The target was an ATP-grasp domain-containing protein from Hyphomicrobiales.

Target sequence: MAQSDFVRYSGGMTQDQDIPNNVKRAVEKVLRDRLGPAGFSGADIRADRDVDGDPILLVDVNYNFVDRPISSKITFGLPTEVRKALISLGESRFPQIRHHFNEQQKIAS

Starting nanobody (VHH), numbered sequentially along the chain: DVQLQASGGGSVQAGGSLRLSCVASQNLSSNYEMGWYRQVPGSQRERVALILDDLTNYAGSVEGRFTISRDNAKNSIYLQMNNLKPEDSAVYYCRAYGDKKYWGQGTQVTVSS

Predicted complex (target, then binder):
Amino acid sequence: MAQSDFVRYSGGMTQDQDIPNNVKRAVEKVLRDRLGPAGFSGADIRADRDVDGDPILLVDVNYNFVDRPISSKITFGLPTEVRKALISLGESRFPQIRHHFNEQQKIAS
Amino acid sequence: DVQLQASGGGSVQAGGSLRLSCVASQNLSSNYEMGWYRQVPGSQRERVALILDDLTNYAGSVEGRFTISRDNAKNSIYLQMNNLKPEDSAVYYCRAYGDKKYWGQGTQVTVSS
Repeated sequence: MAQSDFVRYSGGMTQDQDIPNNVKRAVEKVLRDRLGPAGFSGADIRADRDVDGDPILLVDVNYNFVDRPISSKITFGLPTEVRKALISLGESRFPQIRHHFNEQQKIAS
Repeated sequence: DVQLQASGGGSVQAGGSLRLSCVASQNLSSNYEMGWYRQVPGSQRERVALILDDLTNYAGSVEGRFTISRDNAKNSIYLQMNNLKPEDSAVYYCRAYGDKKYWGQGTQVTVSS
């Protein structure tokens, strides 16, 4: 029933108004350089807080389908690479990265 | 499991100096960001300084007065705090962030006029 969903309705309105454009571009550049072979198609970046209430950048990465298996290790070290770019720009928030691979995408170990 | 132990807090008059230390119970990989945060009761915890490899980042209010450093051989980071001001009074916490996040116990810094 739709009436039980009203609480969830209000909780989905995360804003990214506090993220400078140069920060967004730097994150996107790192992601594209590393994840291009995996079919990187873009990222949504927004301000959020982790379970401790500490400020983070929530990074949702989207992919096009690639007609071959992609190594599960393609993302190793990626949060640190992004973090290094962020520190260089004075951005103090840690990046939490979520990967949204296509459902048909094969991921090799 | 990693434990972080901060020390070096205390009372000092304005214009004075303190050095905080934070020791990790295990060697953390070079991919861990280490840092210092501080909190005044009733306020949110705020960033003071971060270090990742040789990259550093400071809050504007402490830049030029505070210096973060890292000694990987001792699994330690330090915060040299010079020209202290009453507004620097807070509980200082160290944090390590990488694959996991670890917080140290706080150490009180009190700067009097």

None of these binders was made or assayed, and all structures and effects on binding were computed.

## Design 1: Tyr97Leu

Binder Tyr97, in CDR3, lay against target Phe94. The Tyr97Leu mutation was predicted to make no real difference to binding. Leucine kept the Phe94 contact, while the salt bridge to target Asp54 passed from binder Arg45 to binder Arg95. An aliphatic side chain apparently covered Phe94 about as well as an aromatic one, and the starting design was retained.

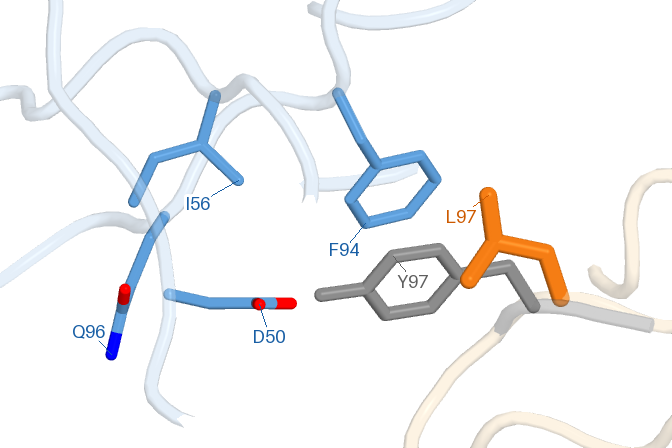
Tyr97Leu near target Asp50, Ile56, Phe94 and Gln96, with the old side chain in gray, the new one in orange and target residues in blue. Only one of the repeated predictions is pictured each time, with dashes for its possible hydrogen bonds; the text follows the consensus of the predictions, so the two can differ.

## Design 2: Asp53Glu

Binder Asp53, in CDR2, rested against the helical target residue Lys84 and formed a salt bridge with it. When Asp53Glu was assessed, the modelled binder performed like the starting design. Glutamate preserved both interactions, suggesting that the flexible lysine could accommodate a longer acid without benefiting from it. The mutation was not kept.

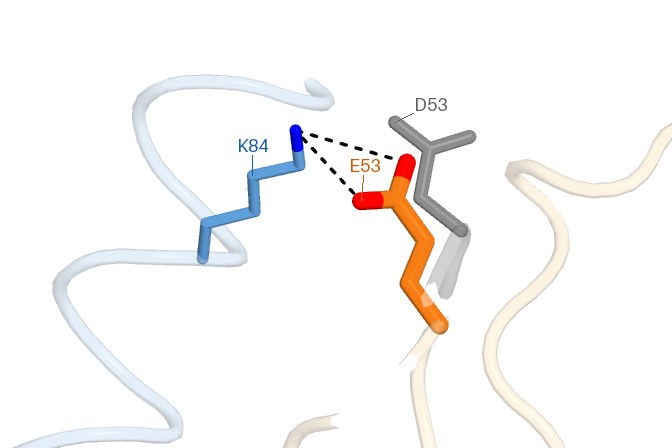
Asp53Glu beside target Lys84.

## Design 3: Asp53Ser

Asp53Ser replaced the same partner of target Lys84 with a small, neutral residue. Following this mutation, the binder was expected to hold the target about as tightly as before. Serine only grazed Lys84, the pose shifted, and binder Arg45 lost its salt bridge to target Asp54. The ion pair with Lys84 therefore seemed to contribute little in this background. Asp53 was retained.

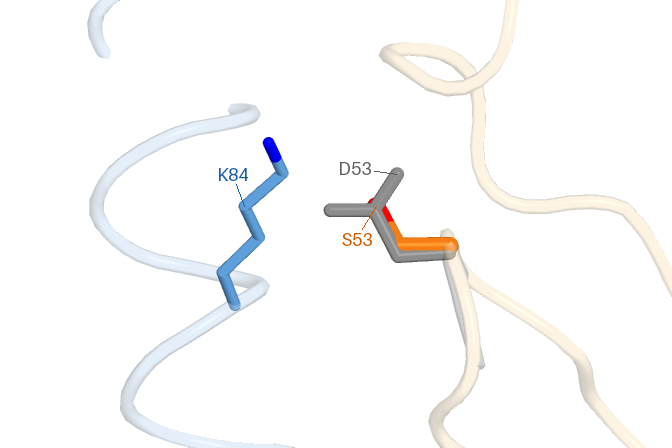
Asp53Ser beside target Lys84, with the old binder superimposed on the new pose.

## Design 4: Asn31Thr

Binder Asn31, in CDR1, lay against target Thr80 and made a backbone hydrogen bond to it. The binder carrying Asn31Thr matched the starting design in predicted binding. Threonine made only glancing contact with Thr80, and binder Arg95 came close to the like-charged target Arg83. These changes did not explain the even result, unless the original contact was worth little. The mutation was set aside.

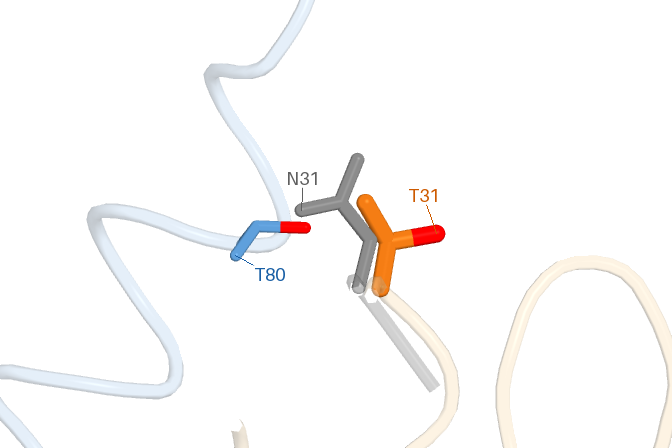
Asn31Thr beside target Thr80.

## Design 5: Leu50Phe

Binder Leu50, in CDR2, made only marginal contact with target Arg83. Computed binding strength for the Leu50Phe variant was higher than for the starting design. Phenylalanine reached Ile87 on the target helix, while binder Leu52 lost its contact there. Packing also lapsed between binder Glu33 and target Arg83 and between binder Leu55 and target Lys84, and binder Arg47 approached the like-charged Arg83. Covering the hydrophobic isoleucine with a larger ring probably outweighed these costs. This became the best design so far.

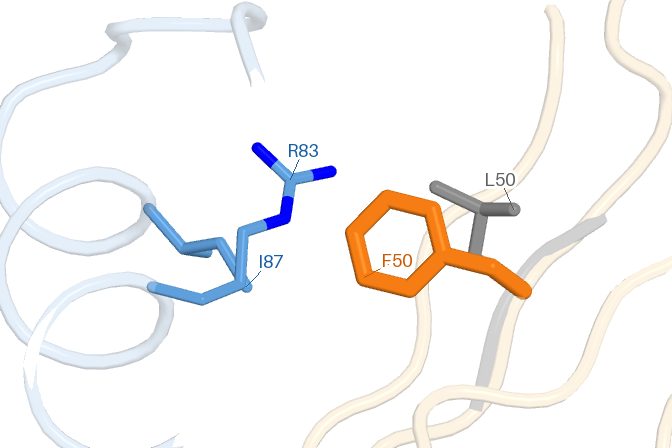
Leu50Phe near target Arg83 and Ile87, with the old binder superimposed on the new pose.

## Design 6: Asn31His and Lys101Asn

Asn31His and Lys101Asn were introduced together. Binder Asn31 had a backbone hydrogen bond to target Thr80, and Lys101, in CDR3, formed salt bridges with target Asp50, Asp52 and Asp54. The predicted outcome was an improvement over the best design so far.

His31 kept the hydrogen bond, whereas Asn101 had no consistent partner. The pose shifted, bringing binder Glu33, Arg45 and Arg95 to target Arg83, Asp52 and Phe94, respectively. Binder Asp53 no longer packed against target Lys84, and binder Trp103 lost a hydrogen bond to target Asp52. The new seating may have compensated for the lysine's salt bridges, but neither mutation could be credited alone. Both were carried forward.

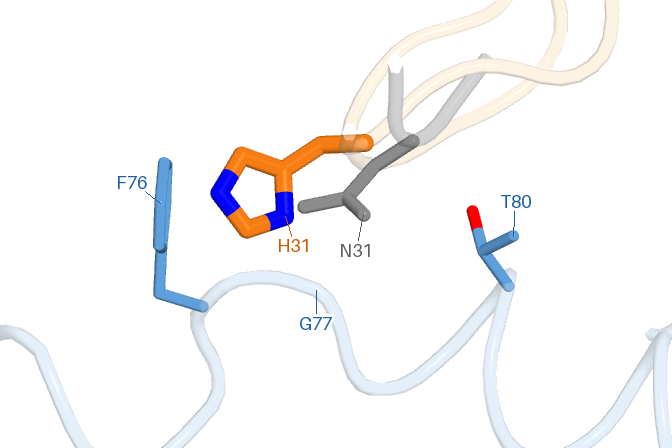
Asn31His near target Phe76, Gly77 and Thr80.

## Design 7: Tyr97Arg

Binder Tyr97 now lay against target Pro79, Arg83, Phe94 and Pro95, and hydrogen-bonded to the Pro95 backbone. On this prediction, Tyr97Arg made binding stronger than in the best design so far.

Arginine remained against Phe94 and added a salt bridge to target Asp50. Binder His31, Leu52 and Leu55 gained contacts with target Gly77, Arg83 and Ile87, respectively, while the Glu33, Arg45 and Arg95 side chains of the binder gave up packing with Arg83, a salt bridge with Asp54 and packing with Phe94. Arginine probably suited a site where an aromatic ring bordered an acidic patch, since it offered both a long aliphatic stem and a positive tip. Leucine had offered only the nonpolar contact. The mutation was kept.

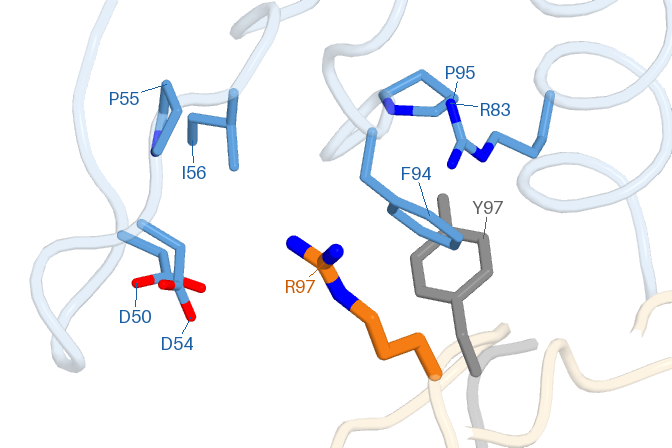
Tyr97Arg among target Asp50, Asp54, Pro55, Ile56, Arg83, Phe94 and Pro95.

## Design 8: Asp99Tyr

Binder Asp99, in CDR3, rested against target Phe76 and hydrogen-bonded to the backbone of Gly77 in the same loop. The modelled Asp99Tyr binder underperformed the best design so far. Tyrosine merely brushed target Thr75, Phe76 and Pro79, and binder Asn101 lost the hydrogen bond it had by then formed with target Asp52. The ring presumably could not reproduce the fit of a short carboxylate against the loop backbone. Asp99 was retained.

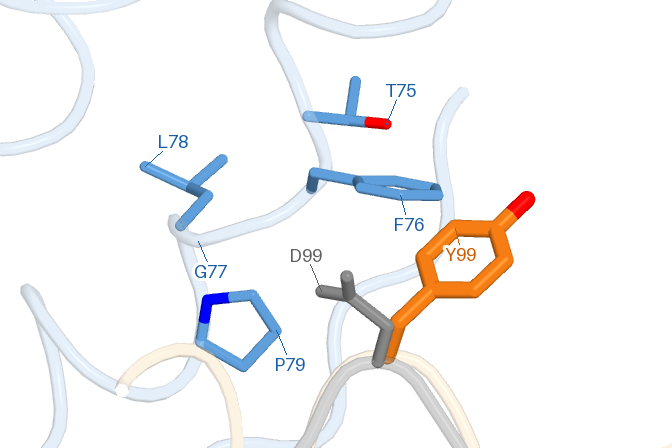
Asp99Tyr beside target Thr75, Phe76, Gly77, Leu78 and Pro79.

## Design 9: Tyr32Asp

Binder Tyr32, in CDR1, only skimmed target Thr80. Following Tyr32Asp, the binder was expected to bind far less tightly than the best design so far. Aspartate made no lasting contact, and binder His31, Arg97 and Asn101 lost their interactions with target Gly77, Asp50 and Asp52, respectively. His31 settled against target Thr80, while binder Phe50 and Arg97 approached target Arg83, the latter pairing like charges. Such widespread changes suggested that the tyrosine supported the binding loops. The mutation was discarded.

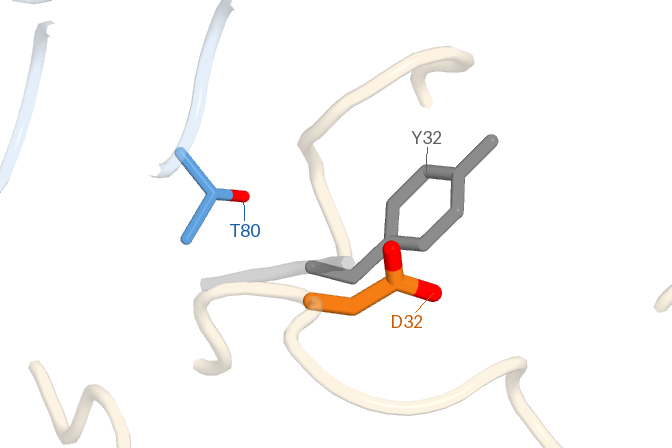
Tyr32Asp near target Thr80.

## Design 10: His31Asn and Arg95Asn

Binder His31 lay against target Gly77 and made a backbone hydrogen bond to Thr80, while binder Arg95, in CDR3, formed salt bridges with target Asp50, Asp52 and Asp54. The design carrying His31Asn and Arg95Asn fell far below the best design so far in predicted binding. Asn31 kept only the hydrogen bond, Asn95 found no stable partner, and binder Asn101 and Trp103 lost interactions with Asp52. Removing a positive charge from the acidic patch was a plausible cause, although the two mutations were not separated. Neither was kept.

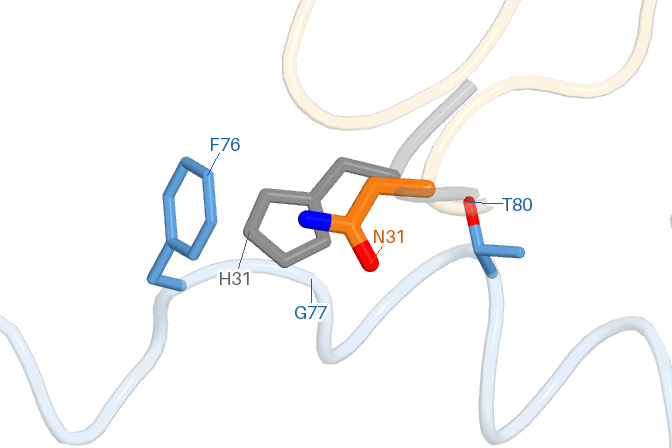
His31Asn near target Phe76, Gly77 and Thr80.

## Design 11: Leu52Phe

Binder Leu52, in CDR2, sat against Thr80, Arg83 and Lys84 on the target helix. Computed binding strength for the Leu52Phe variant was much lower than for the best design so far. Phenylalanine kept these contacts and reached Ile87, and binder Arg97 gained a salt bridge to target Asp54 but neared the like-charged Arg83. Binder His31, Glu33 and Asn101 lost contacts with target Gly77, Phe94 and Asp52, respectively. Extra bulk at an already filled position may have disturbed the surrounding interface. Leu52 was retained.

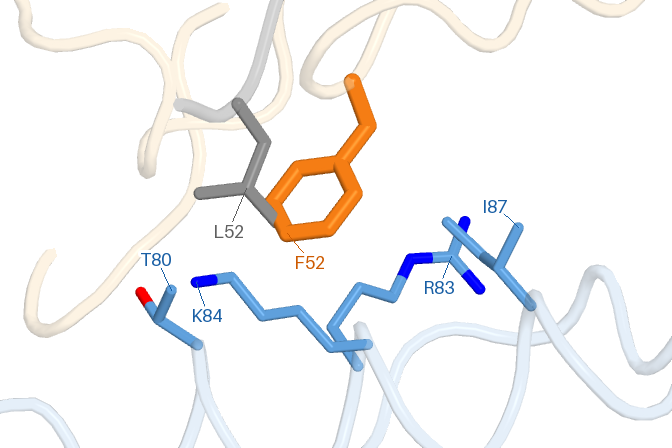
Leu52Phe against target Thr80, Arg83, Lys84 and Ile87.

## Design 12: Ser30Asp and Gly98Ser

Ser30Asp in CDR1 was combined with Gly98Ser in CDR3. Binder Ser30 had grazed target Thr80, and Gly98 had lightly contacted target Pro79, Thr80 and Phe94. The predicted outcome was a decline from the best design so far. Asp30 had no consistent contact, and Ser98 remained marginal while also brushing target Gly77. Binder Arg97 lost its salt bridge to target Asp50 and approached Arg83, and binder Asp99 moved from target Phe76 to Pro79. A side chain at position 98 may have reshaped CDR3, but a contribution from Asp30 could not be excluded. Both were dropped.

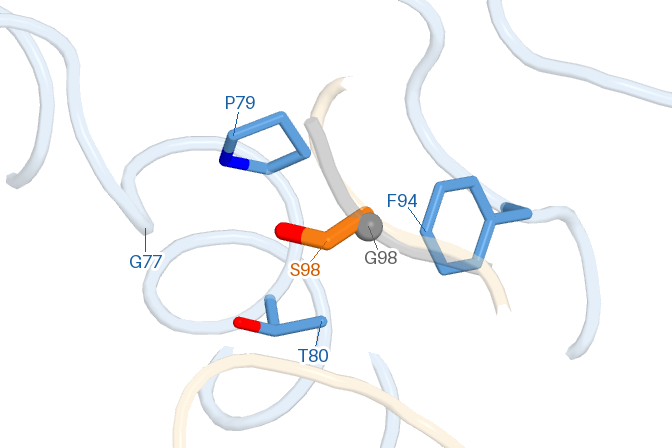
Gly98Ser near target Gly77, Pro79, Thr80 and Phe94.

## Design 13: Asp53Asn and Asp99Glu

Binder Asp53 paired with target Lys84, and binder Asp99 engaged target Phe76 and the Gly77 backbone. On this prediction, Asp53Asn with Asp99Glu made binding weaker than in the best design so far. Asn53 scarcely met Lys84, Glu99 lay against target Pro79 without the backbone hydrogen bond, and binder Leu55 left target Ile87. Because serine had been tolerated at position 53, the longer acid at 99 was the likelier cause, although that earlier comparison used a different background. Neither mutation was kept.

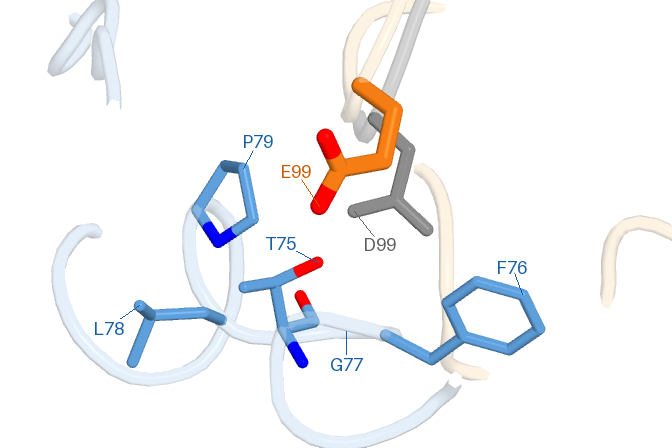
Asp99Glu beside target Thr75, Phe76, Gly77, Leu78 and Pro79.

## Design 14: Asp99Gly

Asp99Gly removed the binder side chain that met target Phe76 and the Gly77 backbone. The modelled binder performed far worse than the best design so far. Glycine made only faint contact with target Pro79, and binder Leu55 lost target Ile87, although binder Asp53 regained packing against target Lys84. As with tyrosine and glutamate, the hold on the target loop disappeared, and added flexibility in CDR3 may have compounded the loss. The mutation was discarded.

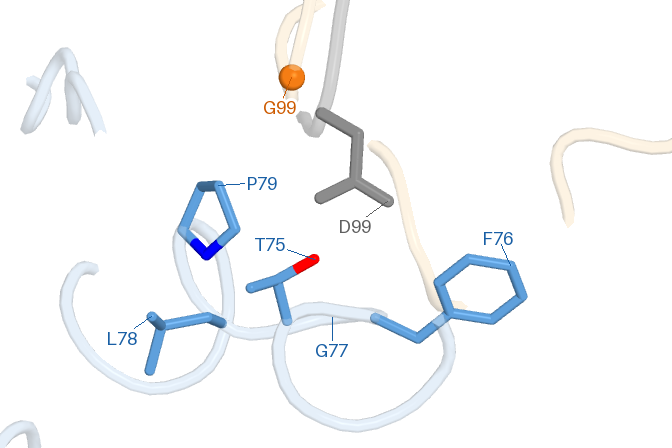
Asp99Gly beside target Thr75, Phe76, Gly77, Leu78 and Pro79.

## Design 15: Tyr32His and Arg97Met

Binder Tyr32 skimmed target Thr80, and binder Arg97 contacted target Phe94 while pairing with Asp50. Following Tyr32His and Arg97Met, the binder was expected to bind less tightly than the best design so far. His32 still grazed Thr80, and methionine kept the Phe94 contact without the salt bridge. Binder Phe50 gained contact with target Arg83, and binder Asn101 lost its hydrogen bond to target Asp52. The result was consistent with a role for the charge at 97, but the altered ring at 32 could also have contributed. Neither mutation was kept.

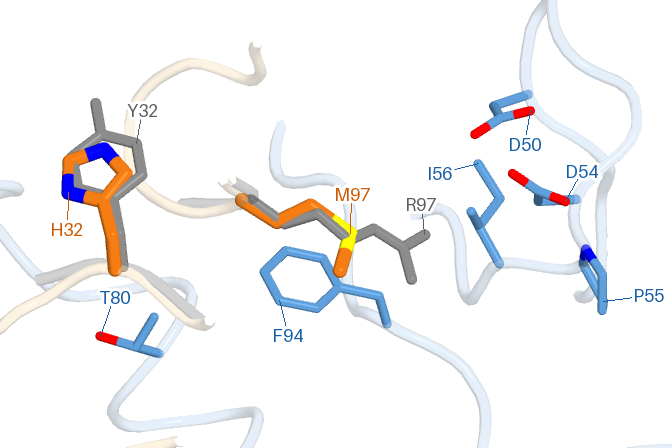
Arg97Met and Tyr32His near target Asp50, Asp54, Pro55, Ile56, Thr80 and Phe94.

## Design 16: Tyr32Ser

Tyr32Ser placed a small, uncharged residue where binder Tyr32 had lightly touched target Thr80. This variant fell well short of the best design so far in predicted binding, by a large margin. Serine had no stable contact, and binder His31 and Asn101 lost their interactions with target Gly77 and Asp52, as they had with aspartate at this position. Loss of the ring, more than the introduction of a charge, thus seemed to underlie both results. Tyr32 was retained.

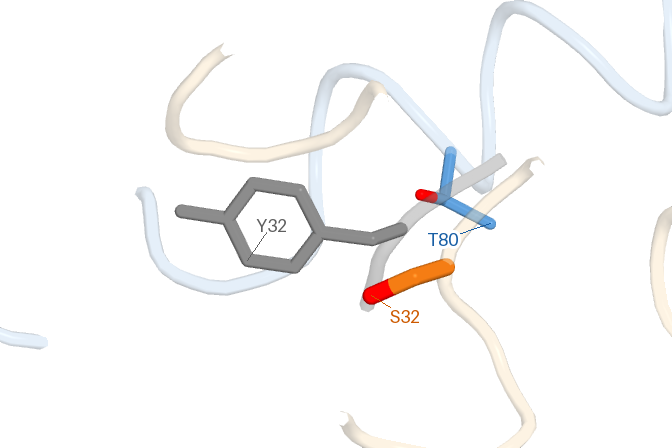
Tyr32Ser near target Thr80.

## Final design and preferences of the target

The best design overall was design 7, which carried Asn31His, Leu50Phe, Tyr97Arg and Lys101Asn. Its predicted binding was far better than that of the starting nanobody, and its interface was modelled with confidence.

Final sequence: DVQLQASGGGSVQAGGSLRLSCVASQNLSSHYEMGWYRQVPGSQRERVAFILDDLTNYAGSVEGRFTISRDNAKNSIYLQMNNLKPEDSAVYYCRARGDKNYWGQGTQVTVSS

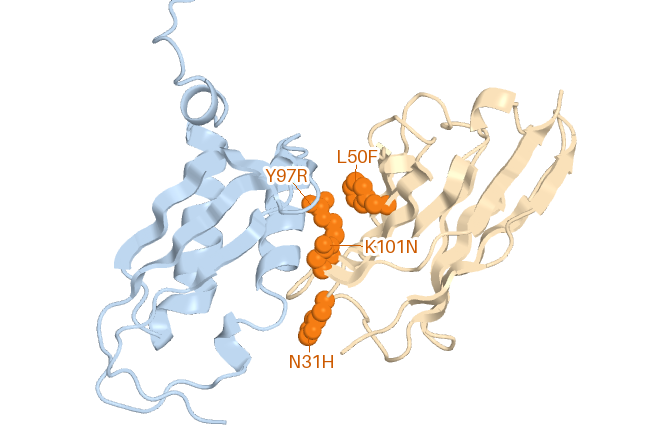
The final complex, with the target in pale blue, the binder in pale orange and side chains that differ from the start as orange spheres.

The predictions favored positive charge facing the target's Asp50, Asp52 and Asp54. Binder Arg95 supplied it, with hydrogen bonds from Asn101 and framework Trp103 to Asp52, and Arg97 linked this patch to target Phe94. Lys101 could be given up, at least alongside Asn31His. At the target's Phe76 and Gly77, the predictions favored a short hydrogen-bonding acid at binder position 99, with His31 contacting Gly77 and the nearby Thr80.

Along the target helix from Thr80 to Ile87, the preferred surface was hydrophobic and closely sized, with binder Phe50 and Leu55 against Ile87 and leucine at 52. Binder Glu33 and Asp53 paired with target Arg83 and Lys84, although position 53 tolerated change in the starting design. Binder Tyr32 appeared important despite its minimal direct contact.

The predictions argued against small residues at binder position 32, phenylalanine at 52 and the tested replacements of Asp99. Less certainly, because the mutations came in pairs, they also disfavored neutralizing Arg95 or Arg97 and adding a side chain at Gly98.